The target is an ATLF-like domain-containing protein from Eubacteriales.

Target sequence: MAPLLDSRVLKAYQELHFDITIDGSVSYAGYFDARKQSITLREESDTVYHELGHFVAFIAGNVDTKANFQAIYQQEKNSFTGSRRIYAIQNASEYFAECFREYTLNPATLKSTCPQTFEAITNALDKITDNQVAQAKAFYGSIWTK

Starting antibody Fv, numbered sequentially along each chain: VH: DVQLQESGPSLVKPSQTLSLTCSVTGDPSLVDLASWIRKFPGNRLEYMGYVSFKGNTYYNPSLKSRISITRDTSKNQYYLDLNSVTTEDTATYYCANDDLDYWGQGTLVTVSA VL: DIVLTQSPATLSVTPGNSVSLSCRASQSIDIFVHWYQQKSHESPRLLIKAANKLESGIPSRFSGSGSGTDFTLSINSVETEDFGMYFCQQYFNQPLTFGGGTKLEIK

Modelled complex:
Amino acid sequence: MAPLLDSRVLKAYQELHFDITIDGSVSYAGYFDARKQSITLREESDTVYHELGHFVAFIAGNVDTKANFQAIYQQEKNSFTGSRRIYAIQNASEYFAECFREYTLNPATLKSTCPQTFEAITNALDKITDNQVAQAKAFYGSIWTK
Amino acid sequence: DVQLQESGPSLVKPSQTLSLTCSVTGDPSLVDLASWIRKFPGNRLEYMGYVSFKGNTYYNPSLKSRISITRDTSKNQYYLDLNSVTTEDTATYYCANDDLDYWGQGTLVTVSA
Amino acid sequence: DIVLTQSPATLSVTPGNSVSLSCRASQSIDIFVHWYQQKSHESPRLLIKAANKLESGIPSRFSGSGSGTDFTLSINSVETEDFGMYFCQQYFNQPLTFGGGTKLEIK
């Protein structure tokens, strides 16, 4: 359940046949797997927004791996005030995902503390278009089974 | 609620590899990172590094290439290997979670000929 | 590395009195300081997160304050169970570092 989720993310997630599974037997709070087209959560929680952040980075063209976002991460990671700081700032990918959770849940705080990260997430969301979804299907369709 | 417990040898000879295990019981989702910390005689604490449940690692540069931290998610266990030990590596070794709010009881490792 | 300097190294106090323990960082670490208590033969116990947030289950006589480079742990009306070592720890940047500790002992 992700009631605060941006409608562009929800639409893309569903059109690409990704799912969300609750599995109390897993040893982690949440896990995003683009190859399996899934998010797995140990229990229903706001962790879903962290994992959906990984989806956003993925569908927006692997934003978390690009040099411009890596530079923003290095510049702003130490201003991050959200929970699980040590985990969140370990690398740019986890930072993006946790900042997407903050973008969704606490946008004013994130904008104030990490303004370039906030803008990077806004720009990533703007890249989630019907054309981007179609390109993802074309590129990954031979790998995906759903 | 989660519990962490260190295990391994209490005596290691110089030049050998110190190998320790951190076993996690209770809610493993509270351990997204497993950290290793050691306390030297004289009460100095040193952060050694971590491994995430996804396998990403960080190692303190002070340990250079002597350290390896690994995990086995199927066993909820995390491992510390410290190579080429000297008497200066004598310390109490702790594992801890992401926020360092859950610590194991610690295990004293003495490095002696 | 970020150096944390704790003072005093030893603080002798009569139970019932209040004390303040200092932690000074070699550079700004914003609010990203934890405080720990460690008694003999025990693991560290988290008291204060993020400079001033009291951890669940910790008595309200403990409090933290500060930001930037100067941080304080305060214990109001010290009890006999409070004697032991106190460490500050920064989590602003890697490697994580700890202060040298303050020993709180009975006077």

All structures and outcomes here are computed predictions, and none has been measured.

## Heavy-chain Lys54

How would affinity compare if the starting design carried heavy-chain p.Lys54Phe? It is predicted to be lower. The mutation trades a positive charge in CDR-H2 for an aromatic ring, but neither design can be placed reliably on the target, so contacts cannot explain the difference. The starting design remains the incumbent, the best so far.

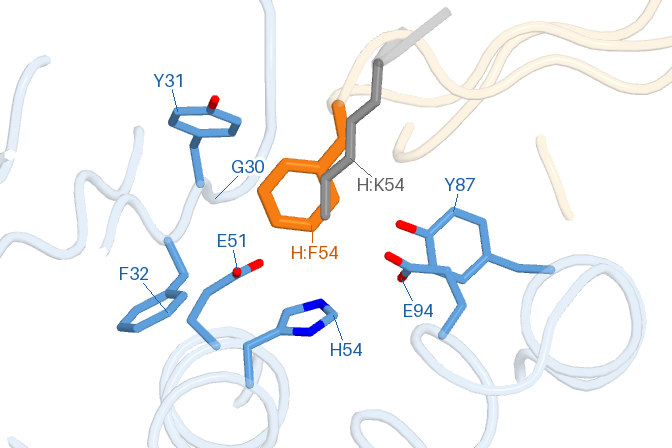
Heavy-chain p.Lys54Phe near target Tyr31, Tyr87 and Glu94, with the old side chain gray, the new one orange and target residues blue. Only one of the repeated predictions is pictured each time, with dashes for its possible hydrogen bonds; some don't hold up in repeat predictions, and the text doesn't count them.

## Light-chain Phe92

Is light-chain p.Phe92Asp expected to enhance or reduce affinity? It is expected to enhance it, and the variant becomes the incumbent. A credible binding mode now emerges, in which this CDR-L3 residue forms a salt bridge and a backbone hydrogen bond with target Arg85. Pairing a carboxylate with the arginine plausibly helps settle the loop.

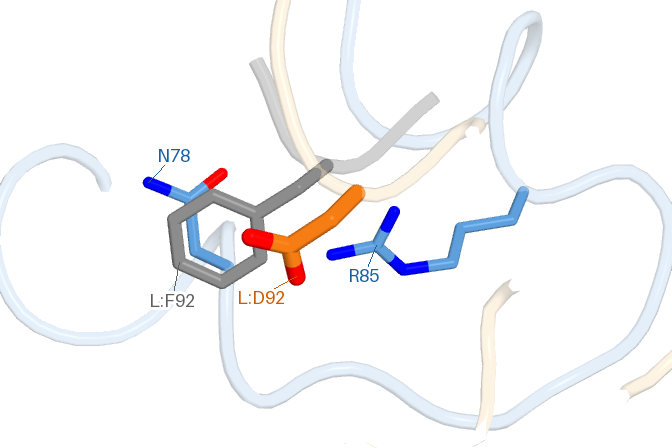
Light-chain p.Phe92Asp with target Asn78 and Arg85.

## Heavy-chain Asp99

Should heavy-chain p.Asp99Val increase affinity? No, a large decrease is expected. Asp99, in CDR-H3, only grazes target Arg84, Arg85 and Ile86, yet with valine the model loses a dependable binding mode. Such light contact explains little, though a branched, nonpolar side chain may sit poorly beside the arginines.

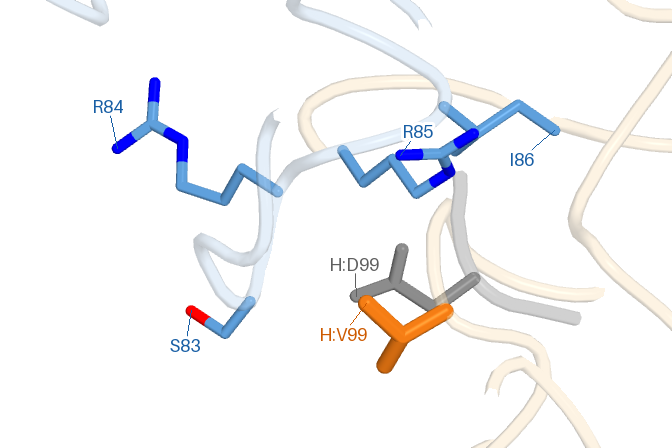
Heavy-chain p.Asp99Val with target Arg84, Arg85 and Ile86.

## Heavy-chain Ser29 and Tyr50

Are heavy-chain p.Ser29Leu and p.Tyr50Pro together likely to harm binding? Yes, the predicted harm is large. In the incumbent, Ser29 of CDR-H1 rests against target Tyr28 and Ala29, and Tyr50 of CDR-H2 against target Gln90. The variant's placement is uncertain. Leucine could crowd the target loop and proline could distort the antibody backbone, but their effects cannot be separated.

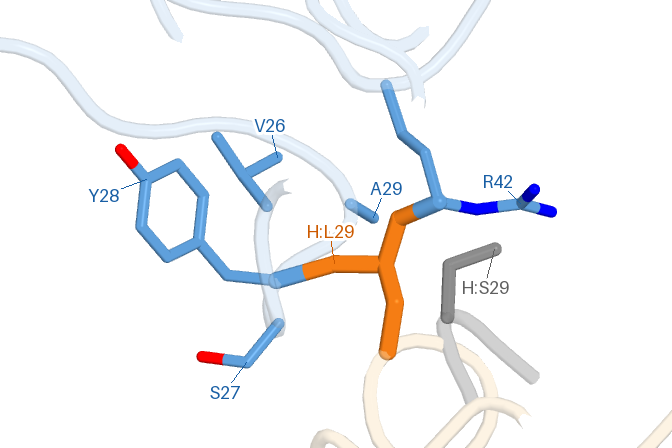
Heavy-chain p.Ser29Leu with target Ser27, Tyr28 and Ala29.

## Heavy-chain Asp99 again

Does heavy-chain p.Asp99Tyr improve, impair or maintain binding? It is predicted to impair it severely. Aspartate's glancing contact with target Arg84, Arg85 and Ile86 again gives way to an unreliable complex. Since valine and tyrosine both fare badly, this spot may need something small and polar.

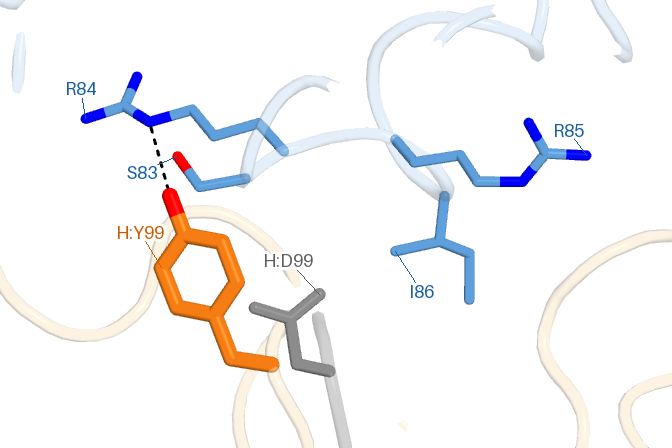
Heavy-chain p.Asp99Tyr with target Arg84, Arg85 and Ile86.

## Heavy-chain Phe53

Is heavy-chain p.Phe53Ile worth synthesizing for tighter binding? No, it is predicted to bind far worse. Phe53, in CDR-H2, nestles among target Tyr28, Tyr31 and Tyr87, whereas the isoleucine variant finds no convincing position. Isoleucine is also hydrophobic, so this tyrosine cluster seems to call for the flat face and reach of a ring.

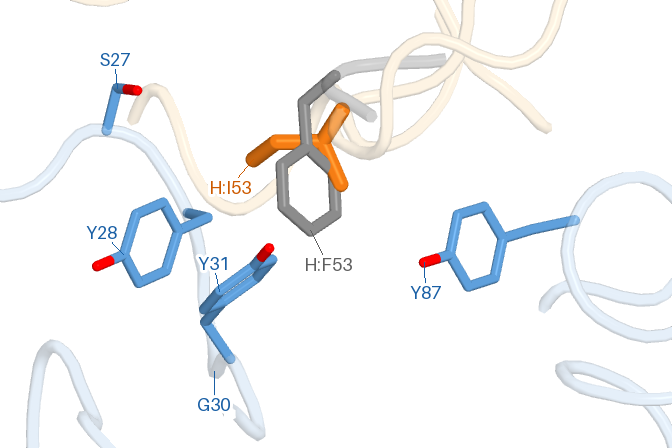
Heavy-chain p.Phe53Ile with target Tyr28, Tyr31 and Tyr87.

## Heavy-chain Asp32

Imagine the incumbent altered only by heavy-chain p.Asp32Pro: how would its affinity compare? It is predicted to be much higher, and this variant is the new incumbent. Asp32, in CDR-H1, forms a salt bridge with target Arg84 and lies against Tyr87. Proline gives up the charge and packs against both.

Its neighbors adjust as well. Heavy-chain Asp98 takes over the salt bridge to Arg84 and meets Tyr87, the heavy-chain Leu30 backbone gains a hydrogen bond to Arg84, and heavy-chain Leu33 loses contact with target Ile86. Proline may hold the loop in a shape that serves the arginine better overall.

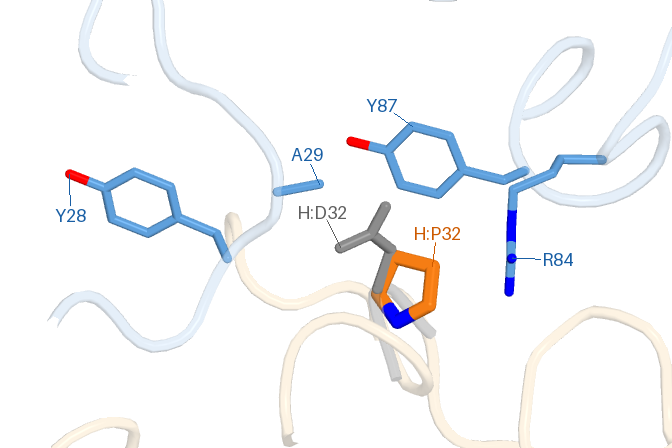
Heavy-chain p.Asp32Pro with target Arg84 and Tyr87.

## Heavy-chain Pro28 and Phe53

Is the pair of heavy-chain p.Pro28Glu and p.Phe53Tyr expected to enhance or reduce affinity? It is expected to reduce it. Glu28, in CDR-H1, keeps proline's contact with target Ser27 and adds a salt bridge to Arg42. Tyr53 stays against target Tyr28 and Tyr87 and hydrogen-bonds to the Gly30 backbone, but loses Tyr31. Heavy-chain Leu33 also parts from Tyr87. The new polar bonds apparently do not repay the lost packing, though neither mutation can be blamed alone.

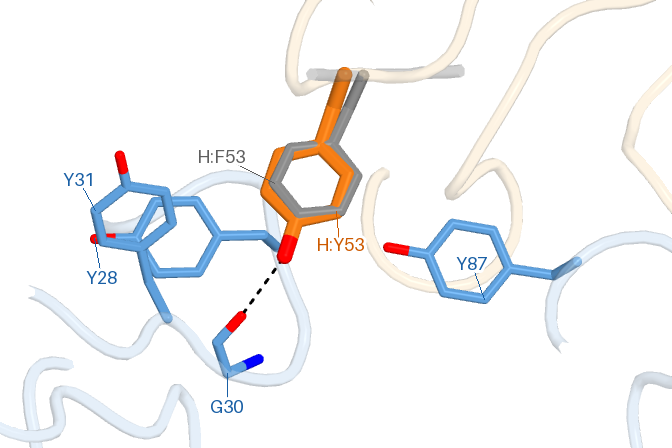
Heavy-chain p.Phe53Tyr with target Tyr28, Gly30, Tyr31 and Tyr87.

## Heavy-chain Lys54 again

Should heavy-chain p.Lys54Phe increase the affinity of the present incumbent? No, a steep decrease is expected. Here Lys54 lies along target Tyr31 and forms a salt bridge with Glu94, while the variant has no trustworthy placement. Lysine offers both a hydrocarbon stem for the ring and a charged tip for the acid, and phenylalanine cannot supply that charge.

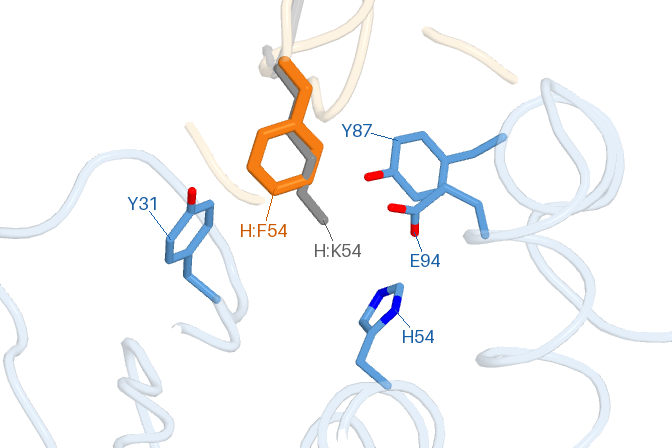
Heavy-chain p.Lys54Phe, laid onto the incumbent's pose, with target Tyr31 and Glu94.

## Heavy-chain Pro28 and Ser52

Are heavy-chain p.Pro28Ser and p.Ser52Asn likely to be harmful? Yes, together they are predicted to be very harmful. In the incumbent, Pro28 touches target Ser27, and Ser52 of CDR-H2 hydrogen-bonds to target Gln90. The variant cannot be positioned with confidence. A looser CDR-H1, or an asparagine too long for serine's hydrogen bond, could be responsible.

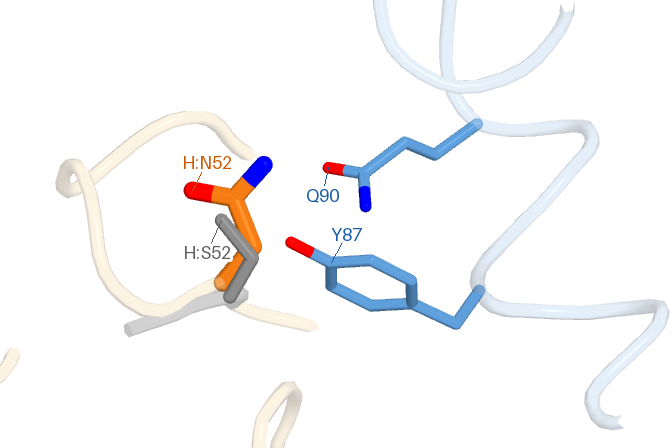
Heavy-chain p.Ser52Asn, laid onto the incumbent's pose, with target Tyr87 and Gln90.

## Heavy-chain Ser29 and Tyr50 again

Do heavy-chain p.Ser29Tyr and p.Tyr50Phe improve, impair or maintain binding? They are predicted to impair it greatly. Ser29 makes a backbone-to-backbone hydrogen bond with target Ser27 and packs against Tyr28 and Ala29. Tyr29 retains only Ala29 and reaches Arg84 instead. Phe50 settles against target Gln90, where Tyr50 merely brushes Ile86 and Gln90. The lost backbone pairing suggests that bulk at position 29 displaces the loop, although that mutation is not tested alone.

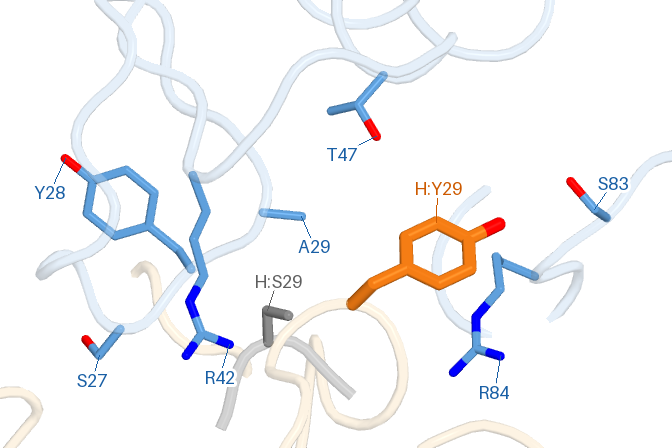
Heavy-chain p.Ser29Tyr with target Ser27, Tyr28, Ala29 and Arg84.

## Heavy-chain Pro28 and Ser29

Is a variant with heavy-chain p.Pro28Leu and p.Ser29Gly worth making for tighter binding? No, its predicted binding is far worse. The original residues hold CDR-H1 against target Ser27, Tyr28 and Ala29, and without them no reliable complex emerges. Removing proline and introducing glycine both free the backbone, which may make the pairing with Ser27 harder to maintain.

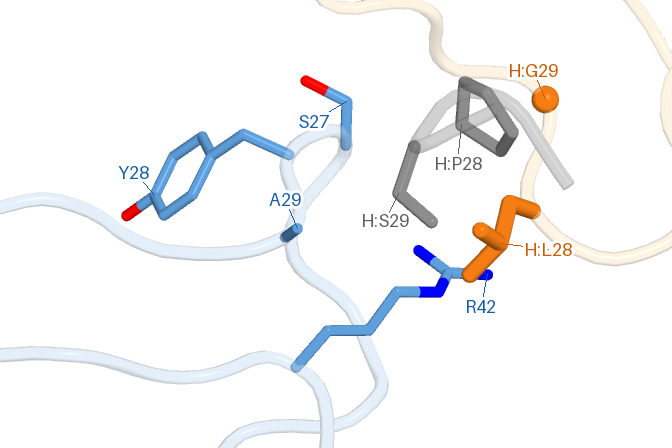
Heavy-chain p.Pro28Leu and p.Ser29Gly, laid onto the incumbent's pose, with target Ser27, Tyr28 and Ala29.

## Heavy-chain Leu33

How would a version differing only by heavy-chain p.Leu33Gly compare in affinity? It is predicted to be much lower. Leu33, in CDR-H1, presses against target Tyr87. Glycine has no side chain to cover that ring and adds flexibility, either of which could explain why the binding mode becomes uncertain.

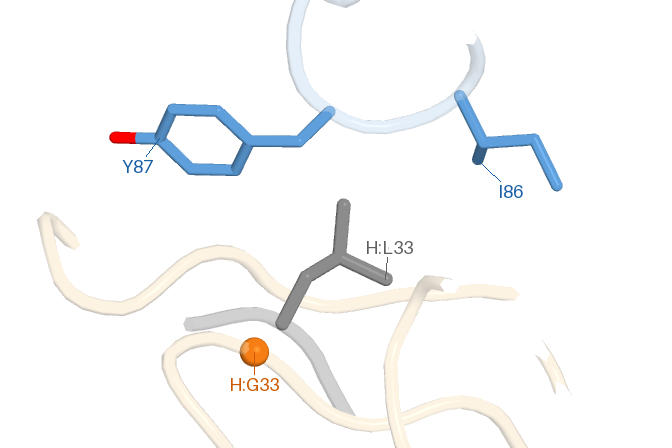
Heavy-chain p.Leu33Gly, laid onto the incumbent's pose, with target Ile86 and Tyr87.

## Heavy-chain Phe53 and tryptophan

Is heavy-chain p.Phe53Trp expected to enhance or reduce affinity? Neither: the prediction is about the same, and the incumbent stays. Tryptophan preserves the packing with target Tyr28, Tyr31 and Tyr87 and adds a hydrogen bond to Tyr87, while light-chain Tyr91 loses contact with target Ile86. The cluster appears to accept a larger ring, with the gain and loss perhaps cancelling.

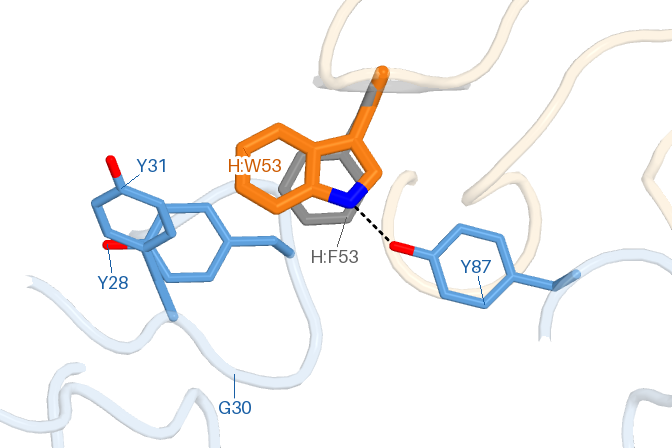
Heavy-chain p.Phe53Trp with target Tyr28, Tyr31 and Tyr87.

## Heavy-chain Phe53 and histidine

Should heavy-chain p.Phe53His increase affinity? No, a decrease is expected. The smaller, more polar ring keeps target Tyr28 and Tyr87 and hydrogen-bonds to the latter, but no longer meets Tyr31. The Tyr53 variant also loses that contact, which suggests that spanning the whole cluster matters more than adding a hydrogen bond.

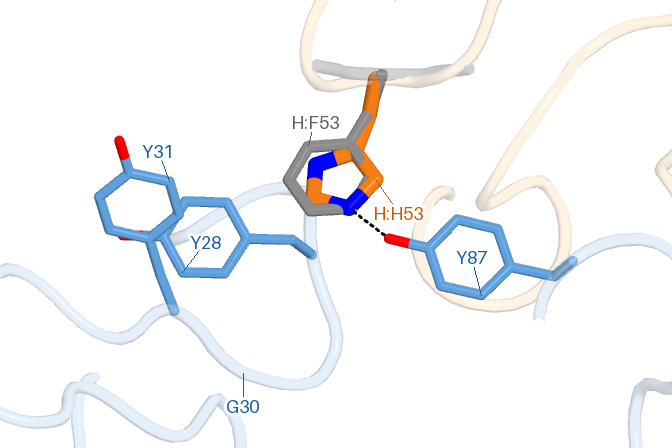
Heavy-chain p.Phe53His with target Tyr28, Tyr31 and Tyr87.

## Heavy-chain Leu33 again

Is heavy-chain p.Leu33Arg likely to harm binding? Yes, the prediction is far worse. Leucine's contact with target Tyr87 gives way to a complex with no dependable arrangement. Arginine brings length and positive charge toward a surface already bearing Arg84 and Arg85. Taken with the glycine result, this points to a need for a medium-sized hydrophobic residue.

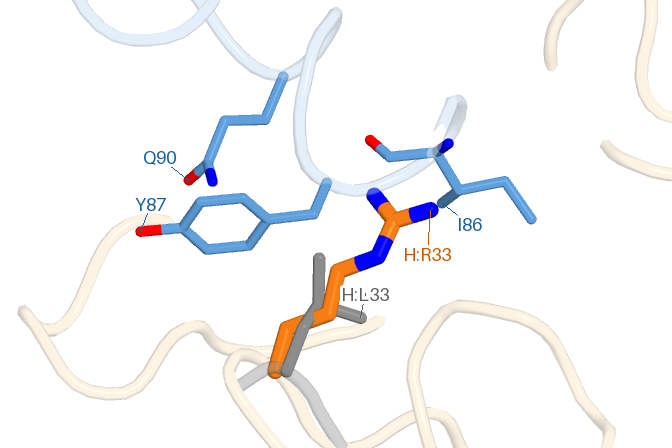
Heavy-chain p.Leu33Arg, laid onto the incumbent's pose, with target Ile86, Tyr87 and Gln90.

## Heavy-chain Asp99 and light-chain Asp92

Do heavy-chain p.Asp99Ser and light-chain p.Asp92Tyr improve, impair or maintain binding? They are predicted to improve it, and the variant becomes the incumbent. Ser99 still skims target Arg84 and Ile86, though no longer Arg85, in keeping with a preference for small polar residues there. Tyr92 gives up the salt bridge to target Arg85, keeps the backbone hydrogen bond, and adds packing against Asn78. Neither mutation can take sole credit, but that salt bridge is evidently dispensable in this setting.

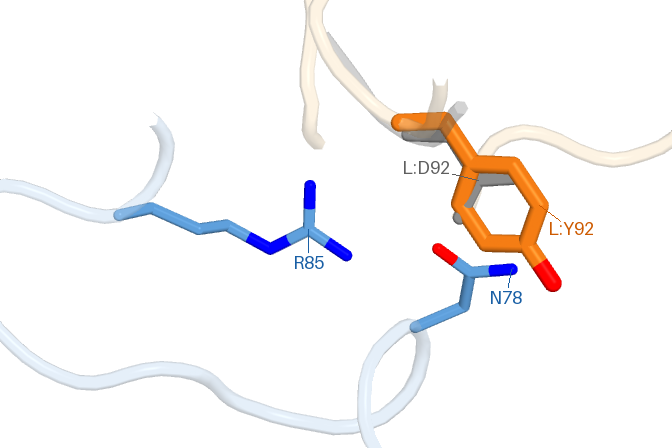
Light-chain p.Asp92Tyr with target Asn78 and Arg85.

## What the target wants

This last variant is the best overall, with a confidently modelled interface and far better predicted binding than the start. It carries heavy-chain p.Asp32Pro and p.Asp99Ser, and light-chain p.Phe92Tyr, reached by way of aspartate.

Final sequence: VH: DVQLQESGPSLVKPSQTLSLTCSVTGDPSLVPLASWIRKFPGNRLEYMGYVSFKGNTYYNPSLKSRISITRDTSKNQYYLDLNSVTTEDTATYYCANDSLDYWGQGTLVTVSA VL: DIVLTQSPATLSVTPGNSVSLSCRASQSIDIFVHWYQQKSHESPRLLIKAANKLESGIPSRFSGSGSGTDFTLSINSVETEDFGMYFCQQYYNQPLTFGGGTKLEIK

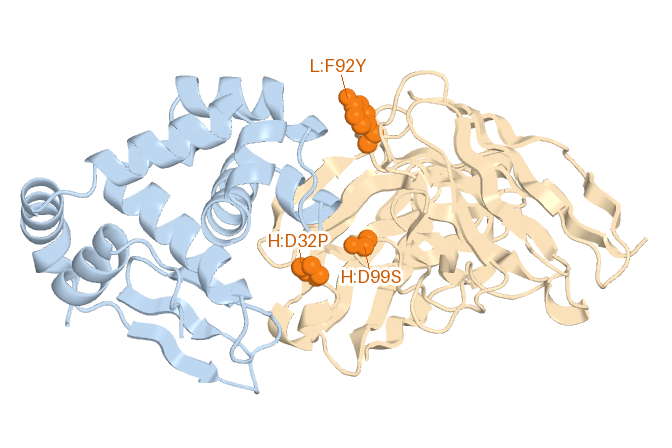
The final complex, with the target pale blue, the binder pale orange and side chains that differ from the start as orange spheres.

The predictions favor a binder that surrounds target Arg84 and Tyr87, using heavy-chain Pro32 to pack on both, Asp98 to pair with the arginine, the Leu30 backbone to hydrogen-bond to it, and hydrophobic Leu33 to cover the tyrosine. Heavy-chain position 53 needs phenylalanine or tryptophan to span target Tyr28, Tyr31 and Tyr87, with a positive Lys54 alongside for Glu94. Heavy-chain Pro28 and a small Ser29 appear to suit the target loop at Ser27, though they are changed only in paired mutations. Heavy-chain Asp27 and Asn56, both untested, add polar links to target Arg42 and Gln90.

Light-chain Tyr91 and Tyr92 hold target Arg85 through their backbones, while light-chain Phe32, Tyr91, Tyr92 and Leu96 together cover target Asn78, Thr81, Arg85 and Ile86.

On the heavy chain, the predictions argue against branched or bulky residues at 99, glycine or arginine at 33, isoleucine or histidine at 53, phenylalanine at 54, and probably bulk or extra flexibility at 28 and 29. They also caution against trading established packing for an extra hydrogen bond or salt bridge.